# Notebook: fitting a two-helix minibinder to a strand face rich in tyrosine and glycine

The chemical problem here was a mixed surface. The target, a DUF3592 domain-containing protein (the sequence may cover only one of its domains), offers a strand face where aromatic rings sit among positive and negative side chains. Glycines interrupt that face, and having no side chains they leave mainly backbone to hold. A binder therefore has to supply greasy contact, matched charge and hydrogen bonds within a small area.

Every structure and ranking below was computed by a prediction model; nothing has been tested at the bench.

Target sequence: MAGIFLVDSIRLWLHRRNRQKKLQLAQSWPVIAAEVNHWAVVQADEEANAFGVPFQIEAGFHFRLNGEYYGGYFRSVALAGGEAERLAKGTPIVNVRYNPANPDAVAVLAEDNTSSLPFKVFSS

Starting binder, 67 residues: SEAEDEARKQGKIEVQNLWLQARRKAKSDDLKDLAYAIYLLGRKAANAGDKEAVEEYKKQLRELIAQ

A model of the two together, with the target as the first chain:
């Protein structure tokens, strides 16, 4: 039992570290306006759930670059379920950073979306 | 044509939605990585207009969701 909790803590730490490293790299990436395809209210990730606030809005998006479609997803900060459901409504555009050498590598930053979405983005 | 472009876009959206469902249900990082790999293959198939391949990748994602 103790070993299982240690492995989970190391996994969470690695996810946080890898996210932060990607966000540092993404500071230099170009920004594109992407279409939001759909929303869902989902149970919050361990990484996002700091105080037992249990939900996030998850949204899929796509953008077109040089005739090819790329896609990804992003999540809101953690929200109460009623708030998440109230805010998970059609907003067709999200600002996305992409690595021009590999546009499957994307990042969605809160700082790029301060006025375009009705909720704060969990940067990743 | 515009109808063909819309059909390709819809195929990509369908595969993406199934990927995110599979990702949410995945019990391990390995299963999340598998769902993503199937999504990439499905997105490429949809972009090429290969409807049969798109339906096969959608089936694989549904199988992951059902686990």
């Amino acid at each position: 039992m103790a070993g299982i909790f240690l492995v989970d803590s190391i996994r969470l730490w690695l996810h946080r570290r890898n996210r932060q490293k990607k966000l540092q790299l993404a500071q230099s990436w170009p920004v594109i306006a992407a279409e939001v395809n759909h929303w869902a209210v989902v149970q919050a990730d361990e990484e996002a759930n700091a105080f037992g606030v249990p939900f996030q809005i998850e949204a899929g998006f796509h953008f077109r670059l040089n005739g090819e479609y790329y896609g990804g997803y992003f999540r809101s900060v953690a929200l109460a379920g009623g708030e998440a459901e109230r805010l998970a409504k059609g907003t067709p555009i999200v600002n996305v950073r992409y690595n021009p050498a590999n546009p499957d590598a994307v990042a969605v930053l809160a700082e790029d979306n301060t006025s375009s979405l009705p909720f704060k983005v969990f940067s990743s | 044509s515009e109808a063909e472009d819309e059909a390709r876009k819809q195929g990509k959206i369908e595969v993406q939605n199934l990927w995110l469902q599979a990702r949410r249900k995945a019990k391990s990082d390995d299963l999340k990585d598998l769902a993503y790999a199937i999504y990439l293959l499905g997105r490429k198939a949809a972009n090429a207009g290969d409807k049969e391949a798109v339906e096969e990748y959608k089936k694989q994602l549904r199988e992951l969701i059902a686990q």

On the target, the rings are Phe61, Tyr69, Tyr70 and Tyr73, with His15, His38 and His62 nearby. Glu58, Glu68 and Asp104 carry negative charge, Arg64 and Arg75 positive. Gly71 and Gly72 lie in the strands. The binder's helix 1 covers much of this face, while helix 2 reaches Tyr69, Tyr70, Asp104 and His15. Each round tried one or two swaps on the parent, the best design so far.

## Round 1: I13F and Y39H

Ile13 in helix 1 became Phe, and Tyr39 in helix 2 became His. The pair was predicted to be strongly harmful, so the parent stayed. Ile13 had rested against target Asn37; Phe13 met His62 instead. Tyr39 had only grazed Gly71 and Gly72, and His39 held nothing steadily. Lys12 gained a hydrogen bond to the backbone of Tyr69, which did not make up for the rest. The larger ring at 13 may have fitted poorly, but the swaps were not separated.

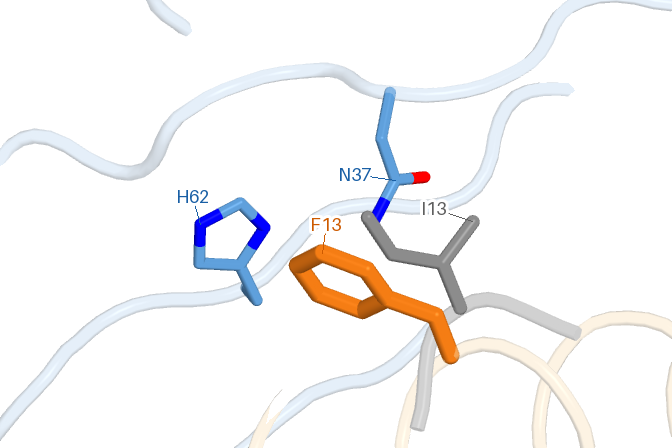
Close-up of I13F with target residues Asn37 and His62; the old side chain is gray, the new one orange and the target blue. Throughout, dashed lines are the polar contacts of just the one model drawn; the text follows the consensus of the predictions, so the two can differ.

## Round 2: Q16F and N17Y

Two neighbors in helix 1, Gln16 and Asn17, both became aromatic. By the model this version was far less likely to bind, and the parent was kept. Gln16 had hydrogen-bonded to target Asn37 and to the backbone of Phe61 and Gly72, while Asn17 lay against His38. The variant could not be placed reliably, so its new contacts cannot be read. One plausible reason is that Phe cannot replace the hydrogen bonds of Gln16.

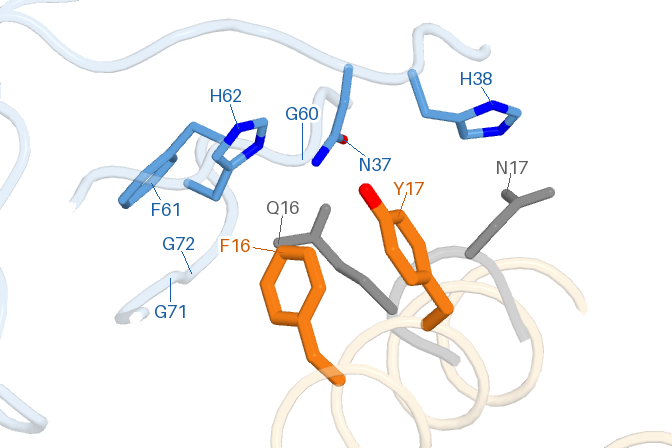
Close-up of Q16F and N17Y, with target residues including Asn37, His38, Phe61 and Gly72.

## Round 3: Q16Y and D29R

Gln16 became Tyr, and Asp29 in helix 2 became Arg. The result ranked far worse, leaving the parent in place. Besides the hydrogen bonds of Gln16, this put at risk the one between Asp29 and target His15. Again the model gave no dependable placement. Arg reverses the charge at 29, which may have hurt next to a histidine, though the bulkier Tyr16 could equally be to blame.

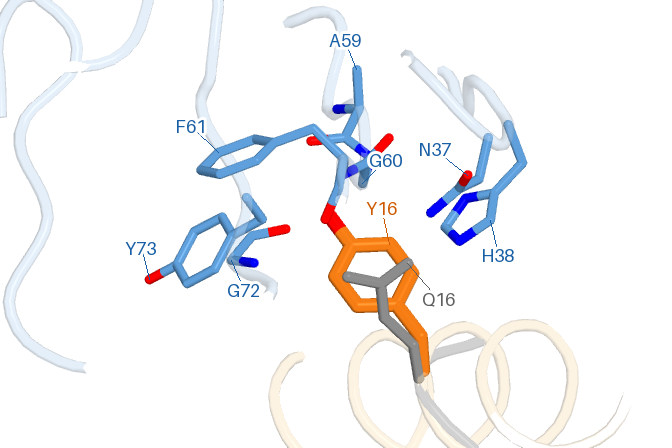
Close-up of Q16Y, laid onto the earlier design's pose, with target residues including Asn37, Phe61 and Gly72.

## Round 4: R23V

Arg23, in helix 1, became Val. This single swap was predicted to be very harmful and was dropped. Arg23 had packed on target Tyr73 and hydrogen-bonded to it, despite sitting close to the like-charged Arg75. Val23 only brushed Tyr73. Nearby, Asn17 lost His38 and Arg24 lost its packing on Glu58. Val is shorter and cannot hydrogen-bond through its side chain, which probably explains much of the loss.

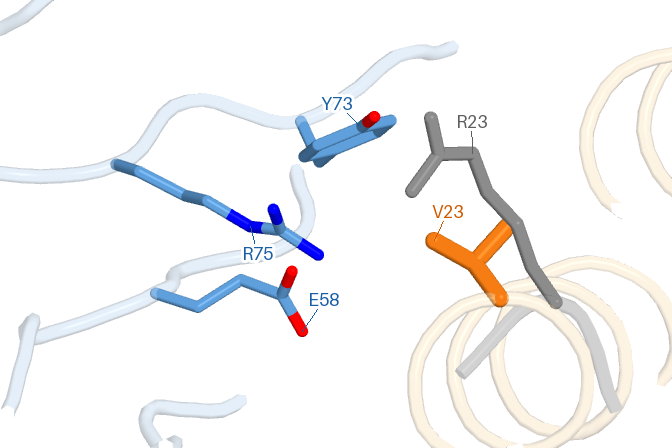
Close-up of R23V with target residues Glu58, Tyr73 and Arg75.

## Round 5: I13R and R24K

Helix 1 took both changes: Ile13 to Arg and Arg24 to Lys. The design ranked far worse, and the parent carried on. Ile13 had packed on Asn37; Arg24 had lain against Val42 and Glu58 and formed a salt bridge with Glu58. No trustworthy pose came back. Lys keeps the positive charge at 24, so the charged, longer side chain at 13 is the likelier suspect, but the pair leaves this open.

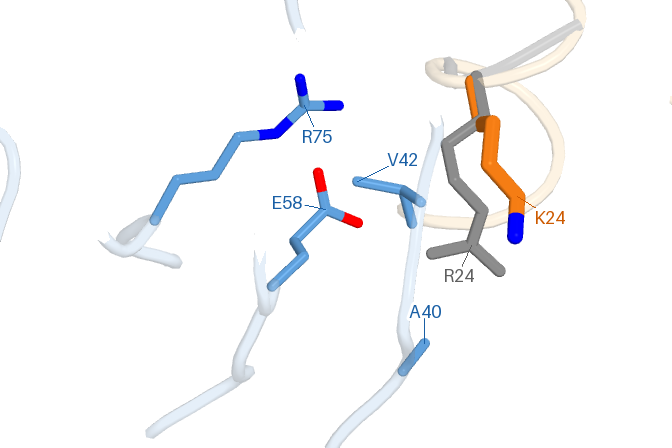
Close-up of R24K, laid onto the earlier design's pose, with target residues Ala40, Val42, Glu58 and Arg75.

## Round 6: G11N and Q16N

Gly11 and Gln16, both in helix 1, became Asn. The double swap ranked far better and became the new parent. Residue 11 touched nothing steadily before or after. Asn16 kept a hydrogen bond to the backbone of Gly72 but lost those to Asn37 and the backbone of Phe61. Helix 2 gained: Tyr39 hydrogen-bonded to the backbone of Gly71, and Leu40 and Arg43 packed on Asp104. Glycine loosens helices, so Asn11 may have steadied helix 1; the contacts cannot say which swap mattered.

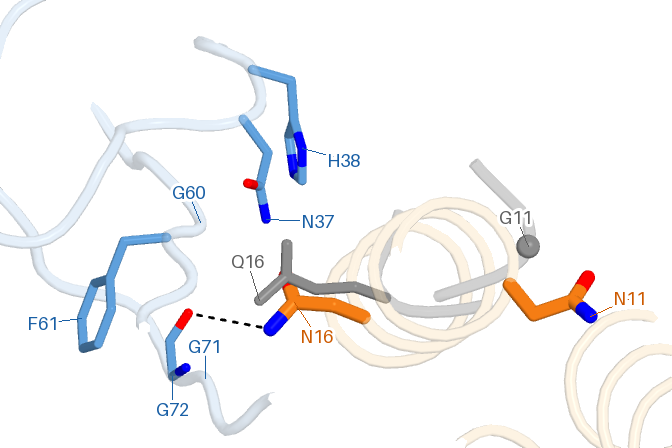
Close-up of Q16N and G11N, with target residues including Asn37, Phe61, Gly71 and Gly72.

## Round 7: L40F

Leu40, in helix 2, became Phe. By the model, binding became far less likely, so the round 6 design remained the parent. Phe40 still packed on target Asp104, as Leu40 had. Around it, however, Tyr39 lost its hydrogen bond to the backbone of Gly71, and Arg43 no longer packed on Asp104. The bulkier ring may have crowded its neighbors.

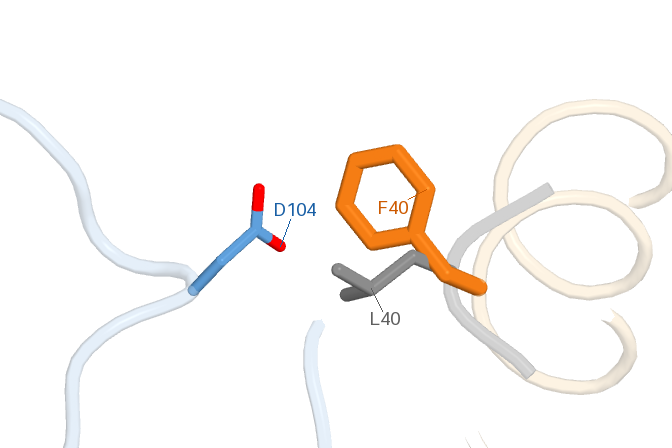
Close-up of L40F with target residue Asp104.

## Round 8: Y36D

Tyr36 in helix 2 became Asp. The swap was predicted to be severely harmful and was not kept. Tyr36 had only skimmed target Asp104, and Asp36 made no steady contact. Lys12 gained a hydrogen bond to the backbone of Tyr69, and Arg23 moved away from Arg75, yet neither rescued the design. A second negative charge near Asp104 would be expected to repel it.

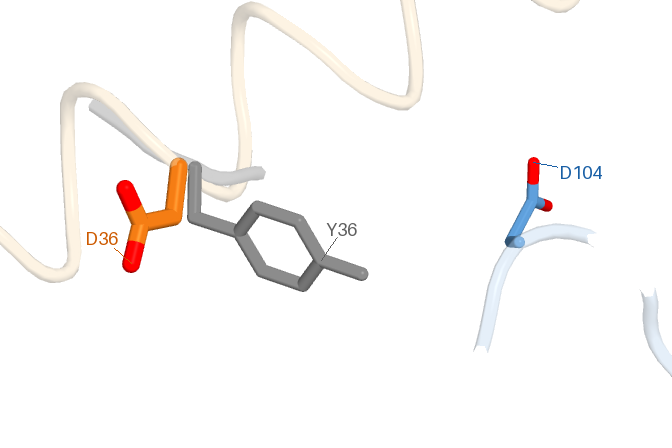
Close-up of Y36D with target residue Asp104.

## Round 9: N16H

Asn16 became His. This ranked far worse, and the parent held. Locally the swap looked generous: His16 kept the hydrogen bond to the backbone of Gly72, added one to Asn37, and packed on Gly60 and Phe61. Arg23 also gained a salt bridge with Glu58. Elsewhere, Asp5 lost its salt bridge with Arg64, Lys9 its packing on Tyr69, and Ile13 its contact with Asn37. Perhaps the larger ring shifted helix 1, trading many contacts for a few.

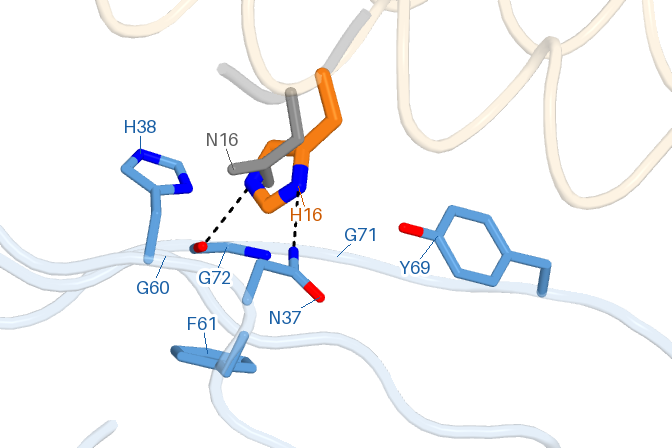
Close-up of N16H, with target residues including Asn37, Gly60, Phe61 and Gly72.

## Round 10: L40M and R43Q

In helix 2, Leu40 became Met and Arg43 became Gln. The pair was predicted to do great harm, so it was set aside. Met40 still packed on Asp104. Arg43 had been far busier, with salt bridges to Glu68 and Asp104, a hydrogen bond to the backbone of Tyr69, and packing on Tyr70 and Asp104. Gln43 held none of these steadily. Losing the positive charge between two acids is the likelier cause, though Met40 was not tested alone.

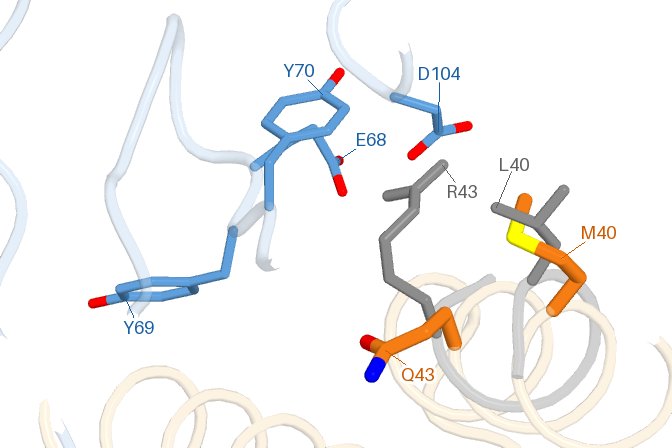
Close-up of R43Q and L40M with target residues Glu68, Tyr69, Tyr70 and Asp104.

## Round 11: W19Q and R24G

Trp19 became Gln and Arg24 became Gly, both in helix 1. The model judged this design far less likely to bind, and the parent was retained. Trp19 had covered target Gly72 and Tyr73; Arg24 had packed on Val42 and paired with Glu58. The new pose was too uncertain to read. The swaps removed a large aromatic surface and a charge partner together, so either loss could be responsible.

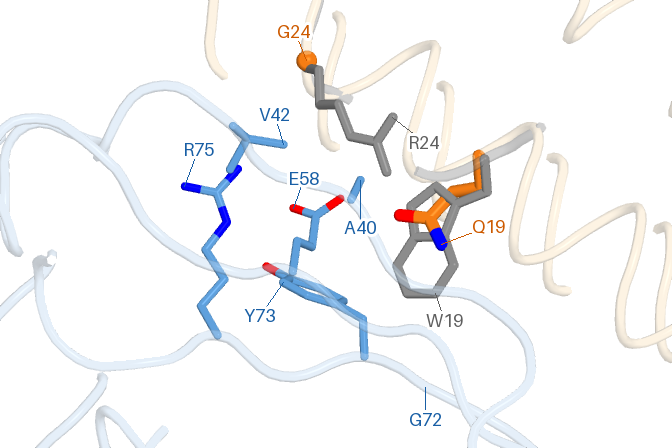
Close-up of R24G and W19Q, laid onto the earlier design's pose, with target residues including Val42, Glu58, Gly72 and Tyr73.

## Round 12: K12F

Lys12, in helix 1, became Phe. The swap was predicted to be helpful, a plain gain, and gave the new parent. Lys12 had lain against target Tyr69 and Tyr70. Phe12 kept both and added His62 and Gly71. A nonpolar ring probably suits this aromatic patch better than a charged chain does.

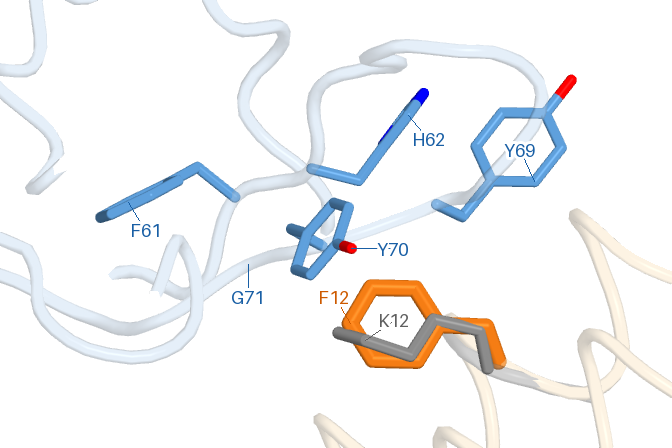
Close-up of K12F with target residues Phe61, His62, Tyr69, Tyr70 and Gly71.

## Round 13: F12L

Phe12 became Leu. The model called it harmless, about level with the parent, which stayed. Leu12 touched only Tyr69, giving up His62, Tyr70 and Gly71, and Asn16 lost its hydrogen bond to Asn37. Leu is still greasy, and that may be most of what this spot asks for.

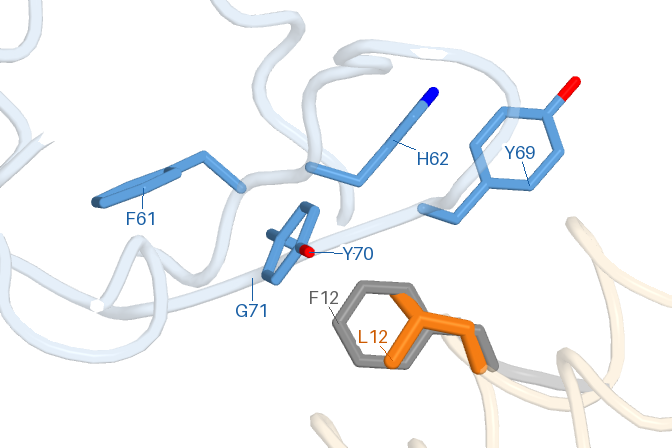
Close-up of F12L with target residues Phe61, His62, Tyr69, Tyr70 and Gly71.

## Round 14: D5S and L20A

Helix 1 changed twice, Asp5 to Ser and Leu20 to Ala. The ranking hardly moved, so the parent was kept. Asp5 had formed a salt bridge with Arg64 and had bonded to and packed on Tyr69; Ser5 still hydrogen-bonded to both. Ala20 lost the packing on Tyr73. Arg23 exchanged its hydrogen bond to Tyr73 for a salt bridge with Glu58, and Asn16 gained a hydrogen bond to His38. These gains may have offset the losses.

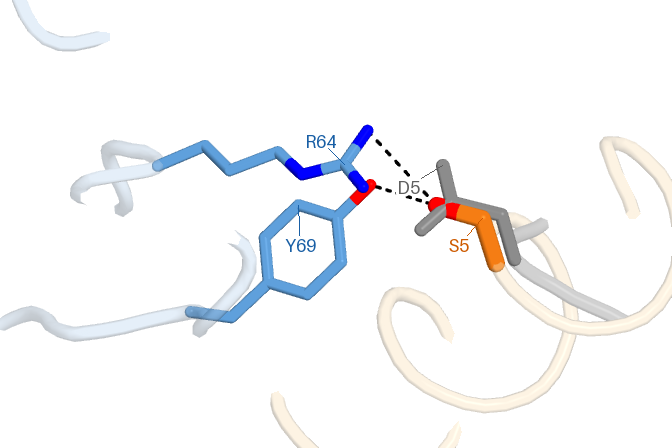
Close-up of D5S with target residues Arg64 and Tyr69.

## Round 15: N16Q

Asn16 went back to Gln, now beside Asn11 and Phe12. It was predicted to be neutral, and the parent stood. Gln16 held Asn37 and the backbone of Gly72, as Asn16 had, and added the backbone of Phe61 and packing on Gly60. Ile13 lost His62. Both side chains carry the same amide group, which fits the even result.

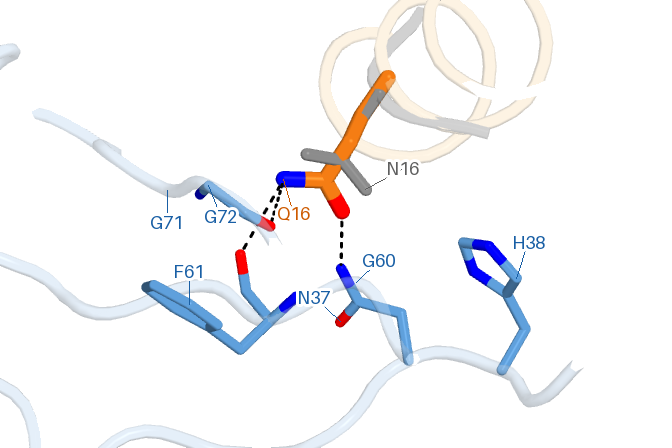
Close-up of N16Q, with target residues including Asn37, Gly60, Phe61 and Gly72.

## Round 16: L20N

Leu20 became Asn. This too ranked about level, with no change of parent. Leu20 had packed on Tyr73, whereas Asn20 only grazed Glu58, Gly60, Gly72 and Tyr73. Arg23 again swapped its Tyr73 hydrogen bond for a salt bridge with Glu58, and Arg24 lost Val42. The new salt bridge may have paid for the lost packing.

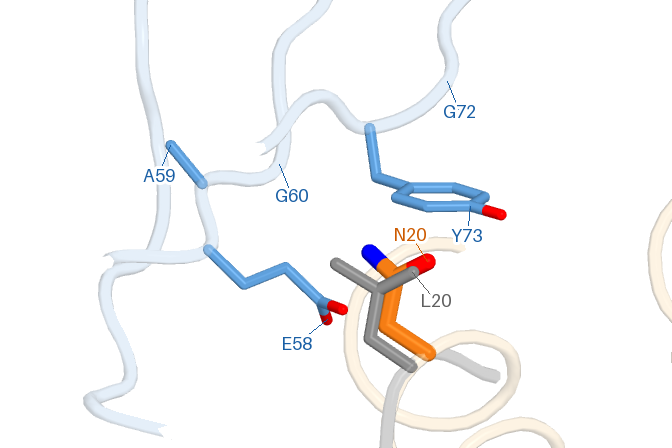
Close-up of L20N with target residues Glu58, Ala59, Gly60, Gly72 and Tyr73.

## Round 17: W19D and N47R

Trp19 in helix 1 became Asp, and Asn47 in helix 2 became Arg. The pair ranked far worse and went no further. Trp19 had packed on Gly72 and Tyr73; Asp19 scarcely met Tyr73. Arg47 kept the hydrogen bond to the backbone of Tyr69 and gained a salt bridge with Asp104, while Asp5 lost its contacts with Tyr69. Since residue 47 stayed well connected, the lost aromatic surface at 19 is the likelier cause, though unproven.

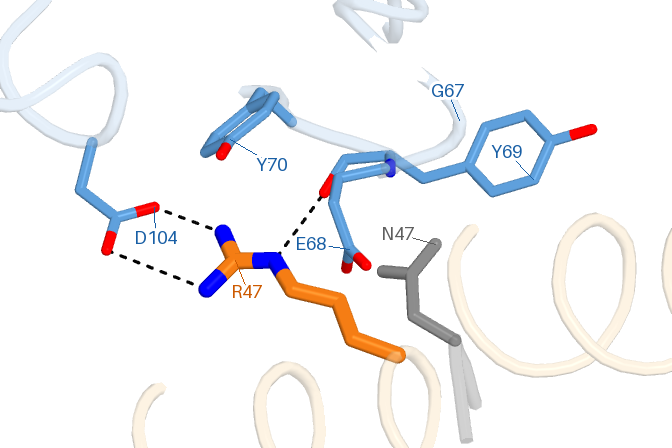
Close-up of N47R with target residues Gly67, Glu68, Tyr69, Tyr70 and Asp104.

## Round 18: Y36R and L41K

In helix 2, Tyr36 became Arg and Leu41 became Lys. The change was predicted to be harmless but no better, so the parent remained. Arg36 hydrogen-bonded to the backbone of Asp104, which Tyr36 had barely met. Residue 41 touched nothing steadily either way. A positive charge would be expected to sit comfortably near Asp104.

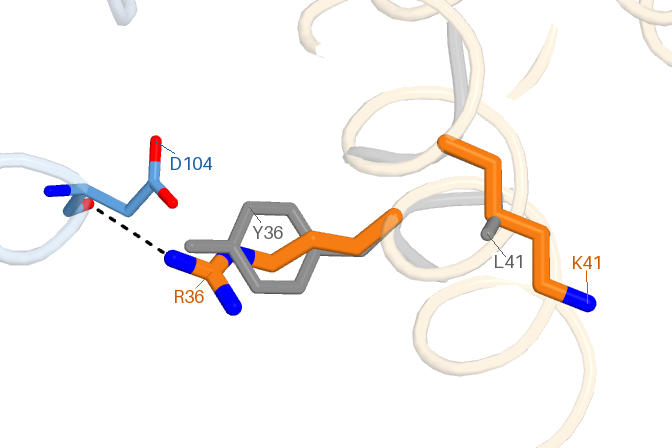
Close-up of Y36R and L41K with target residue Asp104.

## The design that came out ahead

The round 12 design finished best. It carries G11N, Q16N and K12F, and ranked far better than the starting binder.

Final binder: SEAEDEARKQNFIEVNNLWLQARRKAKSDDLKDLAYAIYLLGRKAANAGDKEAVEEYKKQLRELIAQ

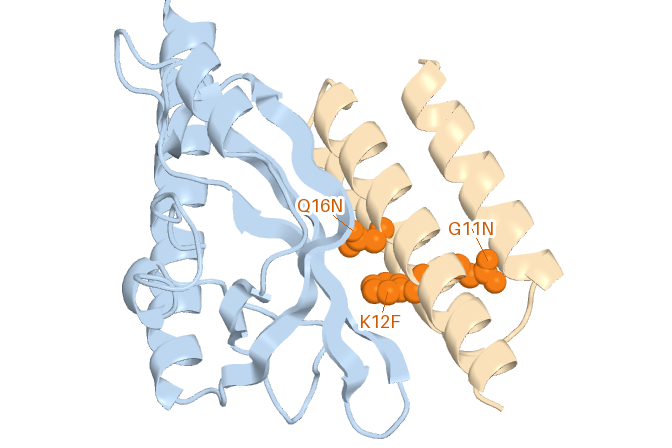
The whole final complex, target pale blue and binder pale orange, with the side chains that differ from the start as orange spheres.

## What this target wants from a binder

The predictions favor a greasy residue at 12, against Tyr69 and its neighbors. Phe ranked above Lys, and Leu did about as well as Phe. At 16 they favor a compact amide, Asn or Gln, able to reach Asn37 and the backbone of Gly72. His was harmful there, and Phe and Tyr appeared only in failing pairs.

Arg23 looks important for Tyr73, since Val alone was very harmful. Arg43, set between Glu68 and Asp104, and Trp19, covering Gly72 and Tyr73, look worth keeping, as does Arg24 opposite Glu58. The evidence for these three comes only from paired swaps. The same doubt covers Ile13, where Phe and Arg both failed in company.

Position 20 is forgiving: Asn was tolerated alone, and Ala alongside D5S. At 40, Leu is favored over Phe, with Met unresolved. Near Asp104, position 36 should avoid negative charge; Tyr and Arg both served. The value of Asn11 remains open, because it arrived together with Q16N.